# Replacements in an antibody Fv against a PBECR4 domain protein

## The starting design

The starting design was an antibody Fv of 225 residues, modelled against a patch of helices and loop on the PBECR4 domain-containing protein of Ligilactobacillus salivarius. All structures and binding effects described here were predicted by computation, and none was measured.

Target sequence, possibly one domain of the protein: MAISKIDFDKLKKGFELYDNYFKNYEYTYLYRVGNEDKTLVVRFSKANFQHLTGLSYYRGPKKFYEDLADNRIDINNLNYDKNGFSRLKLSVIENLEMLIGDMARVSESGKFRHLSYDSLIRSNKAILAIACKGLKSFSIPISLLALRQEKIHITAYNVLEIKRQNLITKKIEKLK

Starting Fv: VH: EVQLQQSGTVLARPGTSVKMSCKASGYKFTHYNMHWVKQRPGQGLEWIGSINPRKGITNYKQKFKGKAKLTAVTSASTAYMEVNSLTNEDSAVYYCTRLGLLPDLDYWGQGTLVTVSA VL: DIQMTQTTSSLSASLGDRVTIGCRASQDISRHLNWYQQKPDGAVRLLIYYASSLESGVPSRFSGSGSGTHFSLTISNLEQEDIGTYFCHQGFGRVYTFGSGTKLEIK

Modelled complex:
């Protein structure tokens, strides 16, 4: 089923947040488990965005991003998944900001349905989360979870510090 | 409700410039490209160009490169077109129109009449 | 640039008639062809998108067909309010183009 115009507007709001604050950034979250300080390092790319929406697009993840950026999406080529999870992701995607500020929390490995993840960034009021898969030196986002709508309960740790590095300019900012 | 409200009629002398506006309401201005179309008296519709209001990136039909300049002010949800070095051939109604998702020009302004005369 | 050709510049028909307006593209544009109505007062509205899909609020007596290079707009059971000029438009390329228009008059 093609995406509705209402849900497309939610998608575009989420896209603009991602393009401004996530794409081409490496985020480092410092968090504490018991008496031990730990870090989560996540990189966000153009290609990761489609997975956060759950939508299918015939030109693939990179072209999905570029066509959104150019305001040239044909809505008939943009489809919900057959299980309805993309509708849920779109209902929370405009809240992505919560994952890079004072509301951010981090969780370690877990499972939900068929999704296994190595780490997770969660909002403090359990509205949304980004599940991540670990690579050798950093993690990448693999899914967006609408925590309340999917009735997902994830224990999360307080984040002590958030830094981000623009991977193009190399500029580093401390956000928390 | 989506609306595109264009600025009023312009009477201009040859060799001058005109800058007209298109104020958008009822939708998120940055989510859609704005297009501009020319119609001379008794003639058909001629595409001028487009602007991505978020990025400021423009595309023009070749004959309008250097003749028309498209800009946008996102805080005011307003697109602008300036037409320079006016001649009688620039006397026309100019429309702004939004590129929709199909991809279609789904909402149109009421038009701005520009008359160029000595 | 993709050229759009409407060979009929005007046509005259009676109320209740069925009329067909043709449009041809200079290259294959798949189904990326739209139809617009311009009323005598200058107001322009979208009628048909993606060659054959009816825009919301447009009467079902309007229909579109075609793919590739040959397209048509059909108006069945012609009504007085259908007076105006009909333009085809291609949204396939990065430079957009319109047909020259077909003016519809009712006797």
């Amino acid at each position: 089923m093609a995406i509705s115009k209402i849900d497309f507007d939610k998608l575009k709001k989420g896209f603009e947040l991602y393009d401004n604050y996530f794409k081409n950034y490496e985020y480092t979250y410092l968090y504490r488990v018991g008496n031990e300080d730990k870090t989560l390092v996540v990189r966000f790319s153009k290609a990761n965005f489609q997975h956060l929406t759950g939508l299918s697009y015939y030109r693939g993840p990179k072209k999905f991003y570029e066509d959104l950026a150019d305001n040239r999406i044909d809505i008939n080529n943009l489809n919900y998944d057959k299980n309805g999870f993309s509708r849920l992701k779109l209902s929370v995607i405009e809240n992505l900001e919560m994952l890079i500020g004072d509301m951010a929390r981090v969780s370690e490995s877990g499972k939900f349905r068929h999704l296994s993840y190595d780490s997770l960034i969660r909002s403090n009021k359990a509205i949304l989360a980004i599940a991540c898969k670990g690579l050798k030196s950093f993690s990448i986002p693999i899914s967006l979870l609408a925590l309340r709508q999917e009735k997902i309960h994830i224990t999360a740790y307080n984040v002590l510090e958030i830094k981000r590095q623009n991977l193009i300019t190399k500029k580093i900012e401390k956000l928390k | 409700e989506v609306q595109l409200q264009q600025s009023g009629t312009v009477l201009a002398r040859p060799g001058t410039s005109v800058k007209m506006s298109c104020k958008a309401s009822g939708y998120k201005f940055t989510h859609y490209n704005m297009h501009w179309v020319k119609q001379r008296p008794g003639q058909g519709l001629e595409w001028i160009g487009s602007i991505n209001p978020r990025k400021g990136i423009t595309n023009y039909k070749q004959k309008f490169k250097g003749k028309a300049k498209l800009t946008a002010v996102t805080s005011a949800s307003t697109a602008y077109m300036e037409v320079n070095s006016l001649t009688n051939e620039d006397s026309a109604v100019y429309y702004c129109t939004r590129l929709g998702l199909l991809p279609d020009l789904d909402y149109w302004g009421q038009g701005t009449l520009v008359t160029v005369s000595a | 640039d993709i050229q759009m050709t409407q060979t009929t510049s005007s046509l005259s028909a009676s109320l209740g008639d069925r009329v067909t307006i043709g449009c041809r593209a200079s290259q294959d544009i798949s189904r990326h062809l739209n139809w617009y109505q311009q009323k005598p007062d200058g107001a322009v509205r979208l009628l048909i998108y993606y060659a054959s899909s009816l825009e919301s609020g447009v009467p079902s007596r309007f229909s579109g067909s075609g793919s590739g290079t040959h397209f048509s707009l059909t108006i069945s059971n012609l009504e007085q309010e259908d007076i105006g000029t009909y333009f085809c438009h291609q949204g396939f390329g990065r430079v957009y183009t319109f047909g020259s228009g077909t003016k519809l008059e009712i006797k």

Numbering ran sequentially along each chain. The heavy chain supplied most of the interface. In its first binding loop, CDR-H1, T30 hydrogen-bonded to target E16 and N71, H31 rested on target K12, and N33 engaged target D70 and N71. In CDR-H2, N52 reached the backbone of target A69, while R54 met target E16, D19 and N20.

In CDR-H3, heavy-chain L101 lay against target F8 and I75, L102 against target I75, and P103 against target D74. Light-chain R94 sat near another positive charge, target R72.

## Step 1: heavy-chain H31→F/G100→L

The first step paired heavy-chain H31→F in CDR-H1 with G100→L in CDR-H3. The histidine had leaned on target K12, and the glycine had made no lasting contact. The pair was computed to be strongly unfavorable, so the starting design remained the running best.

No reliable pose emerged. A leucine might have crowded the loop or restricted a backbone shape open to glycine, but this step alone could not separate the replacements.

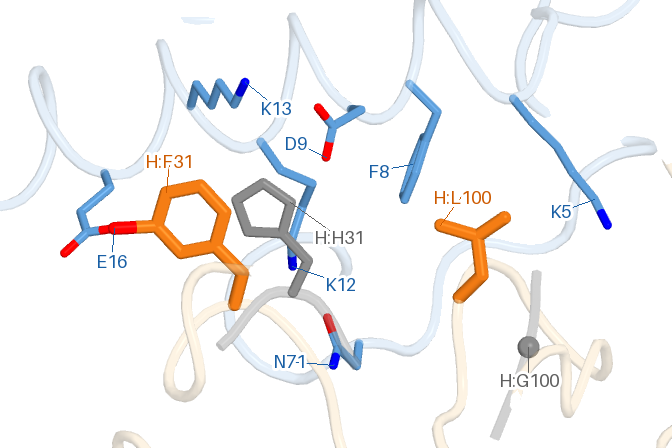
Heavy-chain H31→F/G100→L, with old side chains in gray, new ones in orange, and target residues, including F8, K12 and N71, in blue. Dashes in these pictures mark polar contacts in a single prediction; the text follows the consensus of the predictions, so the two can differ.

## Step 2: heavy-chain L101→R/light-chain Y49→D

Heavy-chain L101→R came with Y49→D in the light-chain framework. The leucine had packed against target F8 and I75 and shared a backbone hydrogen bond with I75, while the tyrosine had no steady target partner. This combination was computed to be highly unfavorable and was dropped.

The complex could not be placed with confidence. A charged arginine probably suited the nonpolar patch poorly, although the framework replacement may also have contributed.

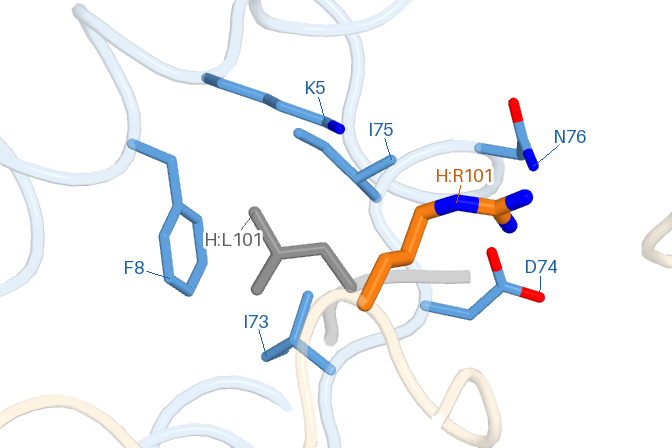
Heavy-chain L101→R, laid onto the earlier pose near target F8, I73 and I75.

## Step 3: heavy-chain N33→I

Heavy-chain N33→I changed a CDR-H1 residue that had hydrogen-bonded to the backbone of target D70 and both bonded to and rested on target N71. It was computed to be unfavorable by a wide margin.

The variant had no dependable pose. An isoleucine side chain cannot form hydrogen bonds, so losing the amide was the likely cost.

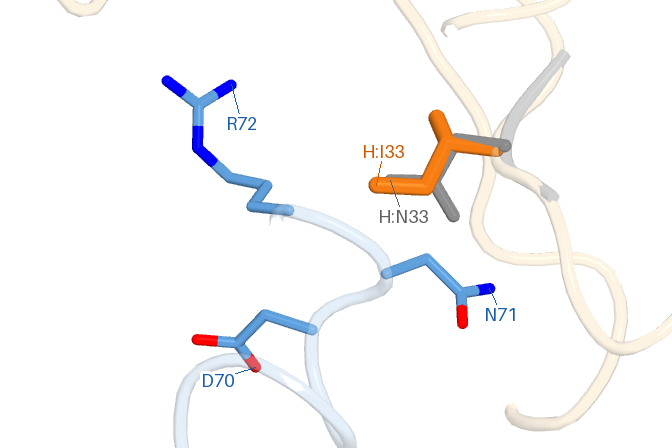
Heavy-chain N33→I, overlaid on the earlier pose beside target D70, N71 and R72.

## Step 4: heavy-chain N52→L

In CDR-H2, heavy-chain N52→L replaced the hydrogen-bond partner of the target A69 backbone. Against the running best, the result was computed to be very unfavorable.

Its placement on the target was uncertain. Leucine is close to asparagine in size and shape, which suggested that the polar group mattered more than filling the space.

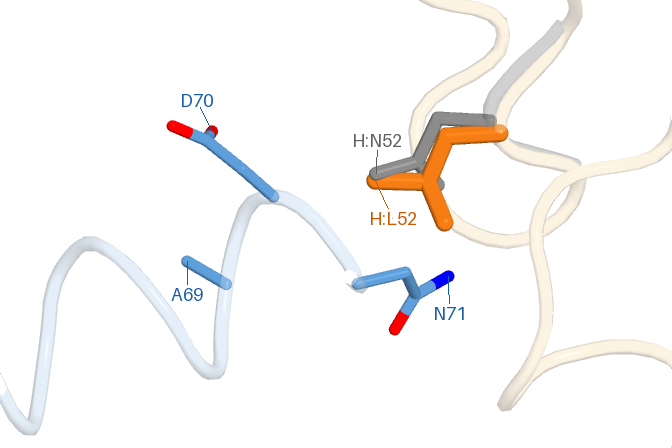
Heavy-chain N52→L, superimposed on the earlier pose with target A69, D70 and N71.

## Step 5: heavy-chain L101→G

Heavy-chain L101→G removed the CDR-H3 side chain that had covered target F8 and I75. Its removal was computed to be sharply unfavorable.

No convincing arrangement was found. Glycine could in principle have kept the backbone bond to target I75, so lost nonpolar packing, perhaps with a looser loop, was the more plausible cause.

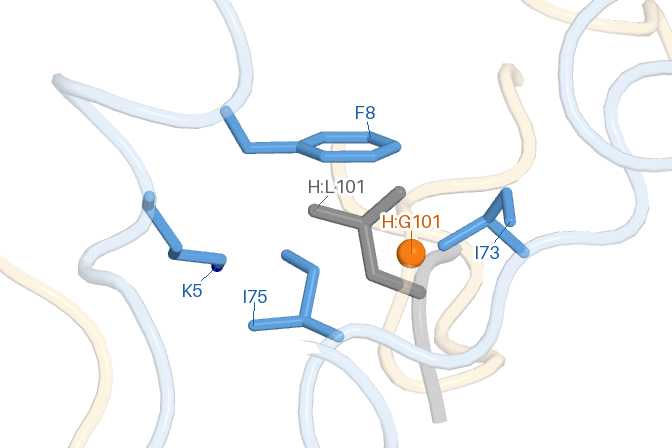
Heavy-chain L101→G with target K5, F8, I73 and I75.

## Step 6: heavy-chain Y32→K/light-chain R94→Y

This step joined heavy-chain Y32→K in CDR-H1 to light-chain R94→Y in CDR-L3. The old tyrosine had only grazed target D9 and N71, and the arginine had been close to target R72. Together they were computed to be strongly unfavorable.

The pose was too uncertain to interpret. Any relief of charge repulsion was apparently outweighed, but neither replacement could be singled out.

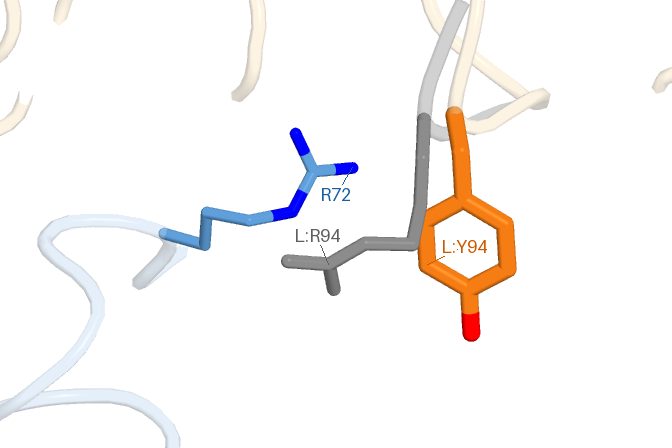
Light-chain R94→Y, laid onto the earlier pose next to target R72.

## Step 7: heavy-chain H31→R/R54→S

Heavy-chain H31→R and R54→S both faced helical parts of the target. The histidine had touched target K12. The arginine had lain along target E16 and D19, with a salt bridge to D19 and a hydrogen bond to N20. The variant was computed to be highly unfavorable.

It yielded no trustworthy complex. Serine probably fell short of the acidic patch, and the new arginine may have been repelled by target K12 and K13.

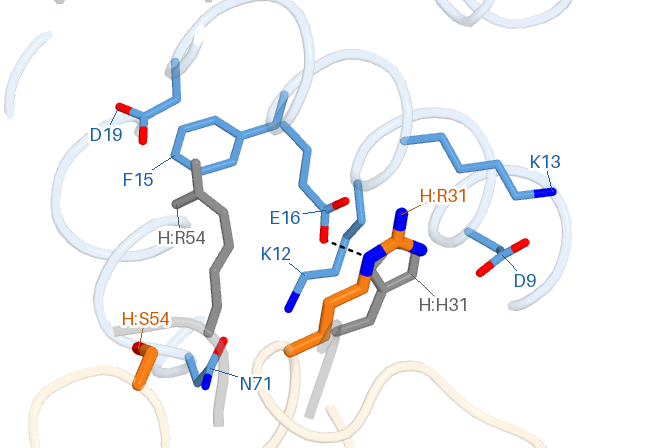
Heavy-chain H31→R/R54→S among target K12, K13, E16 and D19.

## Step 8: heavy-chain R54→K

Heavy-chain R54→K put a different positive side chain opposite target E16, D19 and N20. The exchange was computed to be very unfavorable, leaving the starting design as the running best.

Lysine gave no well-defined pose. Charge alone seemed insufficient, perhaps because arginine's flat guanidinium group can bond to several partners across a wider span.

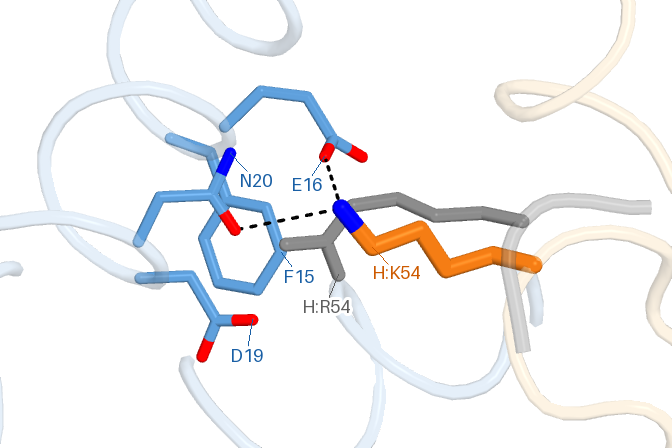
Heavy-chain R54→K facing target F15, E16, D19 and N20.

## Step 9: light-chain R31→K/G93→S

Light-chain R31→K in CDR-L1 accompanied G93→S in CDR-L3. Neither old residue had held a steady contact with the target. The pair was computed to be favorable, and both replacements entered the running best.

The new residues also lacked steady target contacts, so these did not explain the gain. An indirect effect on loop shape was possible, with the share of each replacement unknown.

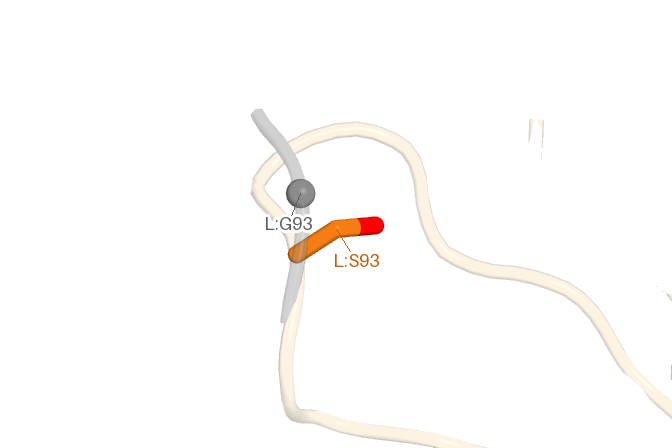
Light-chain G93→S, with no target residue near enough to be drawn.

## Step 10: heavy-chain Y32→R/R54→K

Heavy-chain Y32→R and R54→K were made on the updated design. There the tyrosine had hydrogen-bonded to target D9, and the arginine had still engaged target E16, D19 and N20. The double replacement was computed to be unfavorable by a large margin and was discarded.

No pose was reliable. Step 8 suggested that the lysine could account for the loss, leaving the effect of heavy-chain Y32→R unresolved.

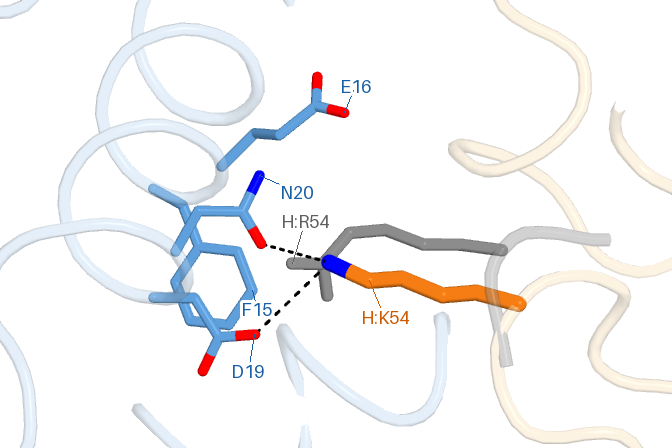
Heavy-chain R54→K near target F15, E16, D19 and N20.

## Step 11: heavy-chain R54→Y

Heavy-chain R54→Y placed an aromatic ring at the position that had formed the salt bridge to target D19. This was computed to be strongly unfavorable.

The Fv found no confident placement. Tyrosine offered a flat surface and a hydroxyl but no charge. Together with the lysine result, this implied a need for both the charge and the shape of arginine.

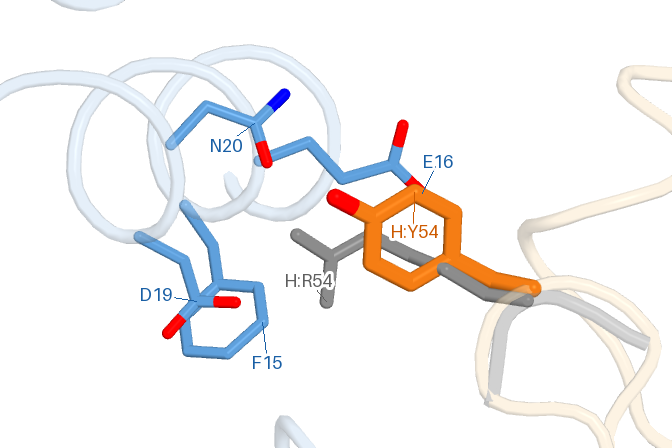
Heavy-chain R54→Y, overlaid on the earlier pose by target E16, D19 and N20.

## Step 12: heavy-chain H31→S

Heavy-chain H31→S exchanged the ring resting on target K12 for a small polar side chain. It was computed to be highly unfavorable and was not kept.

The serine still touched target K12, and heavy-chain K28 gained a salt bridge to target E16. The contacts therefore did not explain the loss, though serine may have covered less of the helix.

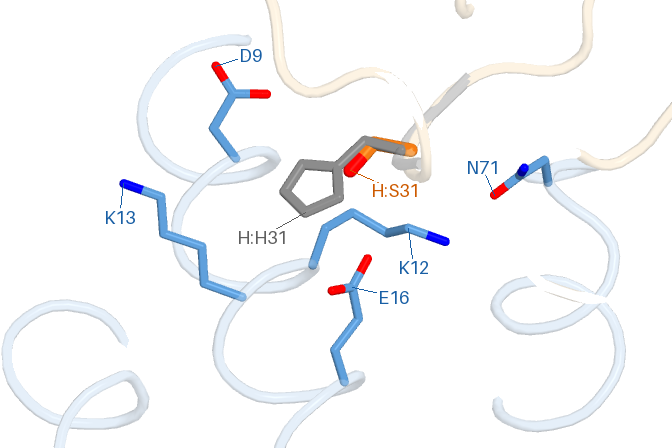
Heavy-chain H31→S with target D9, K12, K13 and E16.

## Step 13: heavy-chain L99→F

Heavy-chain L99→F enlarged a CDR-H3 residue that had just brushed target N71. The larger side chain was computed to be very unfavorable.

Without a dependable pose, the reason stayed open. The rigid ring may have displaced neighboring loop residues.

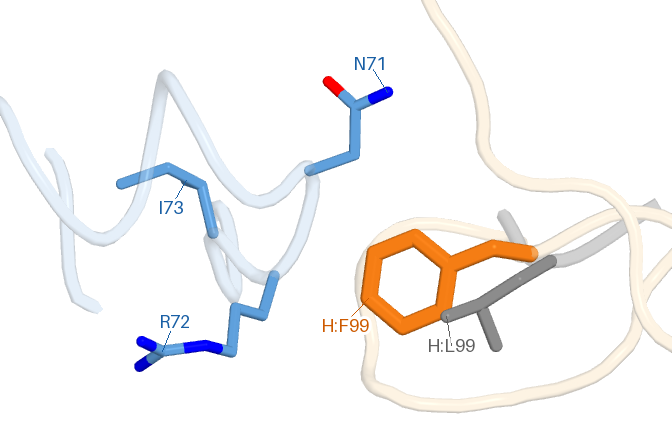
Heavy-chain L99→F beside target N71, R72 and I73.

## Step 14: heavy-chain H31→F

Heavy-chain H31→F was made alone, replacing the histidine that had lain on target K12. It was computed to be favorable and joined the light-chain replacements in the running best.

The phenylalanine packed against target D9, K12, K13 and E16, along one face of a helix. Charged residues have nonpolar stems, and the larger, more hydrophobic ring probably covered these better than histidine or serine did. This pointed to heavy-chain G100→L as the likely problem in step 1, although the light chain had also changed since then.

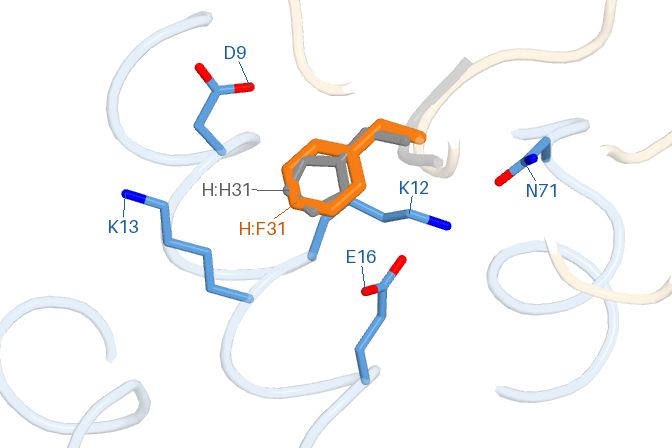
Heavy-chain H31→F alongside target D9, K12, K13 and E16.

## Step 15: heavy-chain L101→S

Heavy-chain L101→S introduced a small polar residue where leucine had met target F8 and I75. The replacement was computed to be sharply unfavorable, and the running best stood.

Serine kept the contact with target F8 and the backbone bond to I75 but no longer packed against I75. Heavy-chain T30 also lost its hydrogen bond to target E16. Elsewhere, heavy-chain L102 regained its starting contact with target I75, light-chain H32 hydrogen-bonded to target D74, and light-chain Y50 touched target N76. These apparently could not make up for the leucine's packing, consistent with the glycine result.

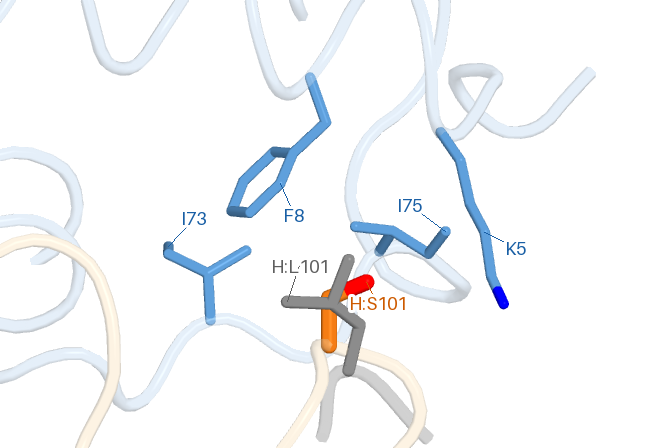
Heavy-chain L101→S near target K5, F8, I73 and I75.

## The final design

The overall best came from step 14 and carried heavy-chain H31→F with light-chain R31→K/G93→S. Relative to the start, this set was computed to be strongly favorable, with a confidently predicted interface.

Final Fv: VH: EVQLQQSGTVLARPGTSVKMSCKASGYKFTFYNMHWVKQRPGQGLEWIGSINPRKGITNYKQKFKGKAKLTAVTSASTAYMEVNSLTNEDSAVYYCTRLGLLPDLDYWGQGTLVTVSA VL: DIQMTQTTSSLSASLGDRVTIGCRASQDISKHLNWYQQKPDGAVRLLIYYASSLESGVPSRFSGSGSGTHFSLTISNLEQEDIGTYFCHQGFSRVYTFGSGTKLEIK

Most starting contacts persisted, though heavy-chain L102 no longer rested steadily on target I75. Heavy-chain R54 formed salt bridges to both target E16 and D19. Light-chain R94 bridged to target D70 while lying against the like-charged target R72.

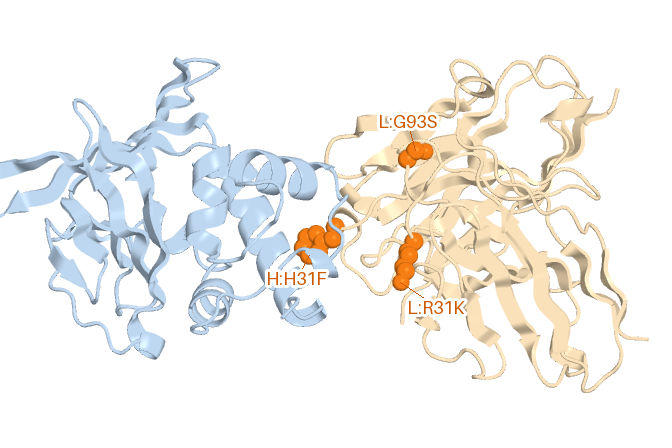
The final complex, with the target in pale blue, the Fv in pale orange, and side chains differing from the start as orange spheres.

## What this target wanted from a binder

The predictions favored an interface led by the heavy chain. They preferred a hydrophobic aromatic ring at heavy-chain position 31, across target D9, K12, K13 and E16, and leucine at heavy-chain position 101, on target F8 and I75. For polar contacts they favored arginine at heavy-chain position 54, against target E16, D19 and N20, and asparagines at heavy-chain positions 33 and 52, bonding to the target stretch from A69 to N71. Modest light-chain replacements outside the direct contacts helped as a pair, for unclear reasons.

On the heavy chain, the predictions argued against shrinking positions 31 or 101, making either asparagine nonpolar, exchanging R54 even for lysine, and adding bulk at position 99 or, less certainly, position 100.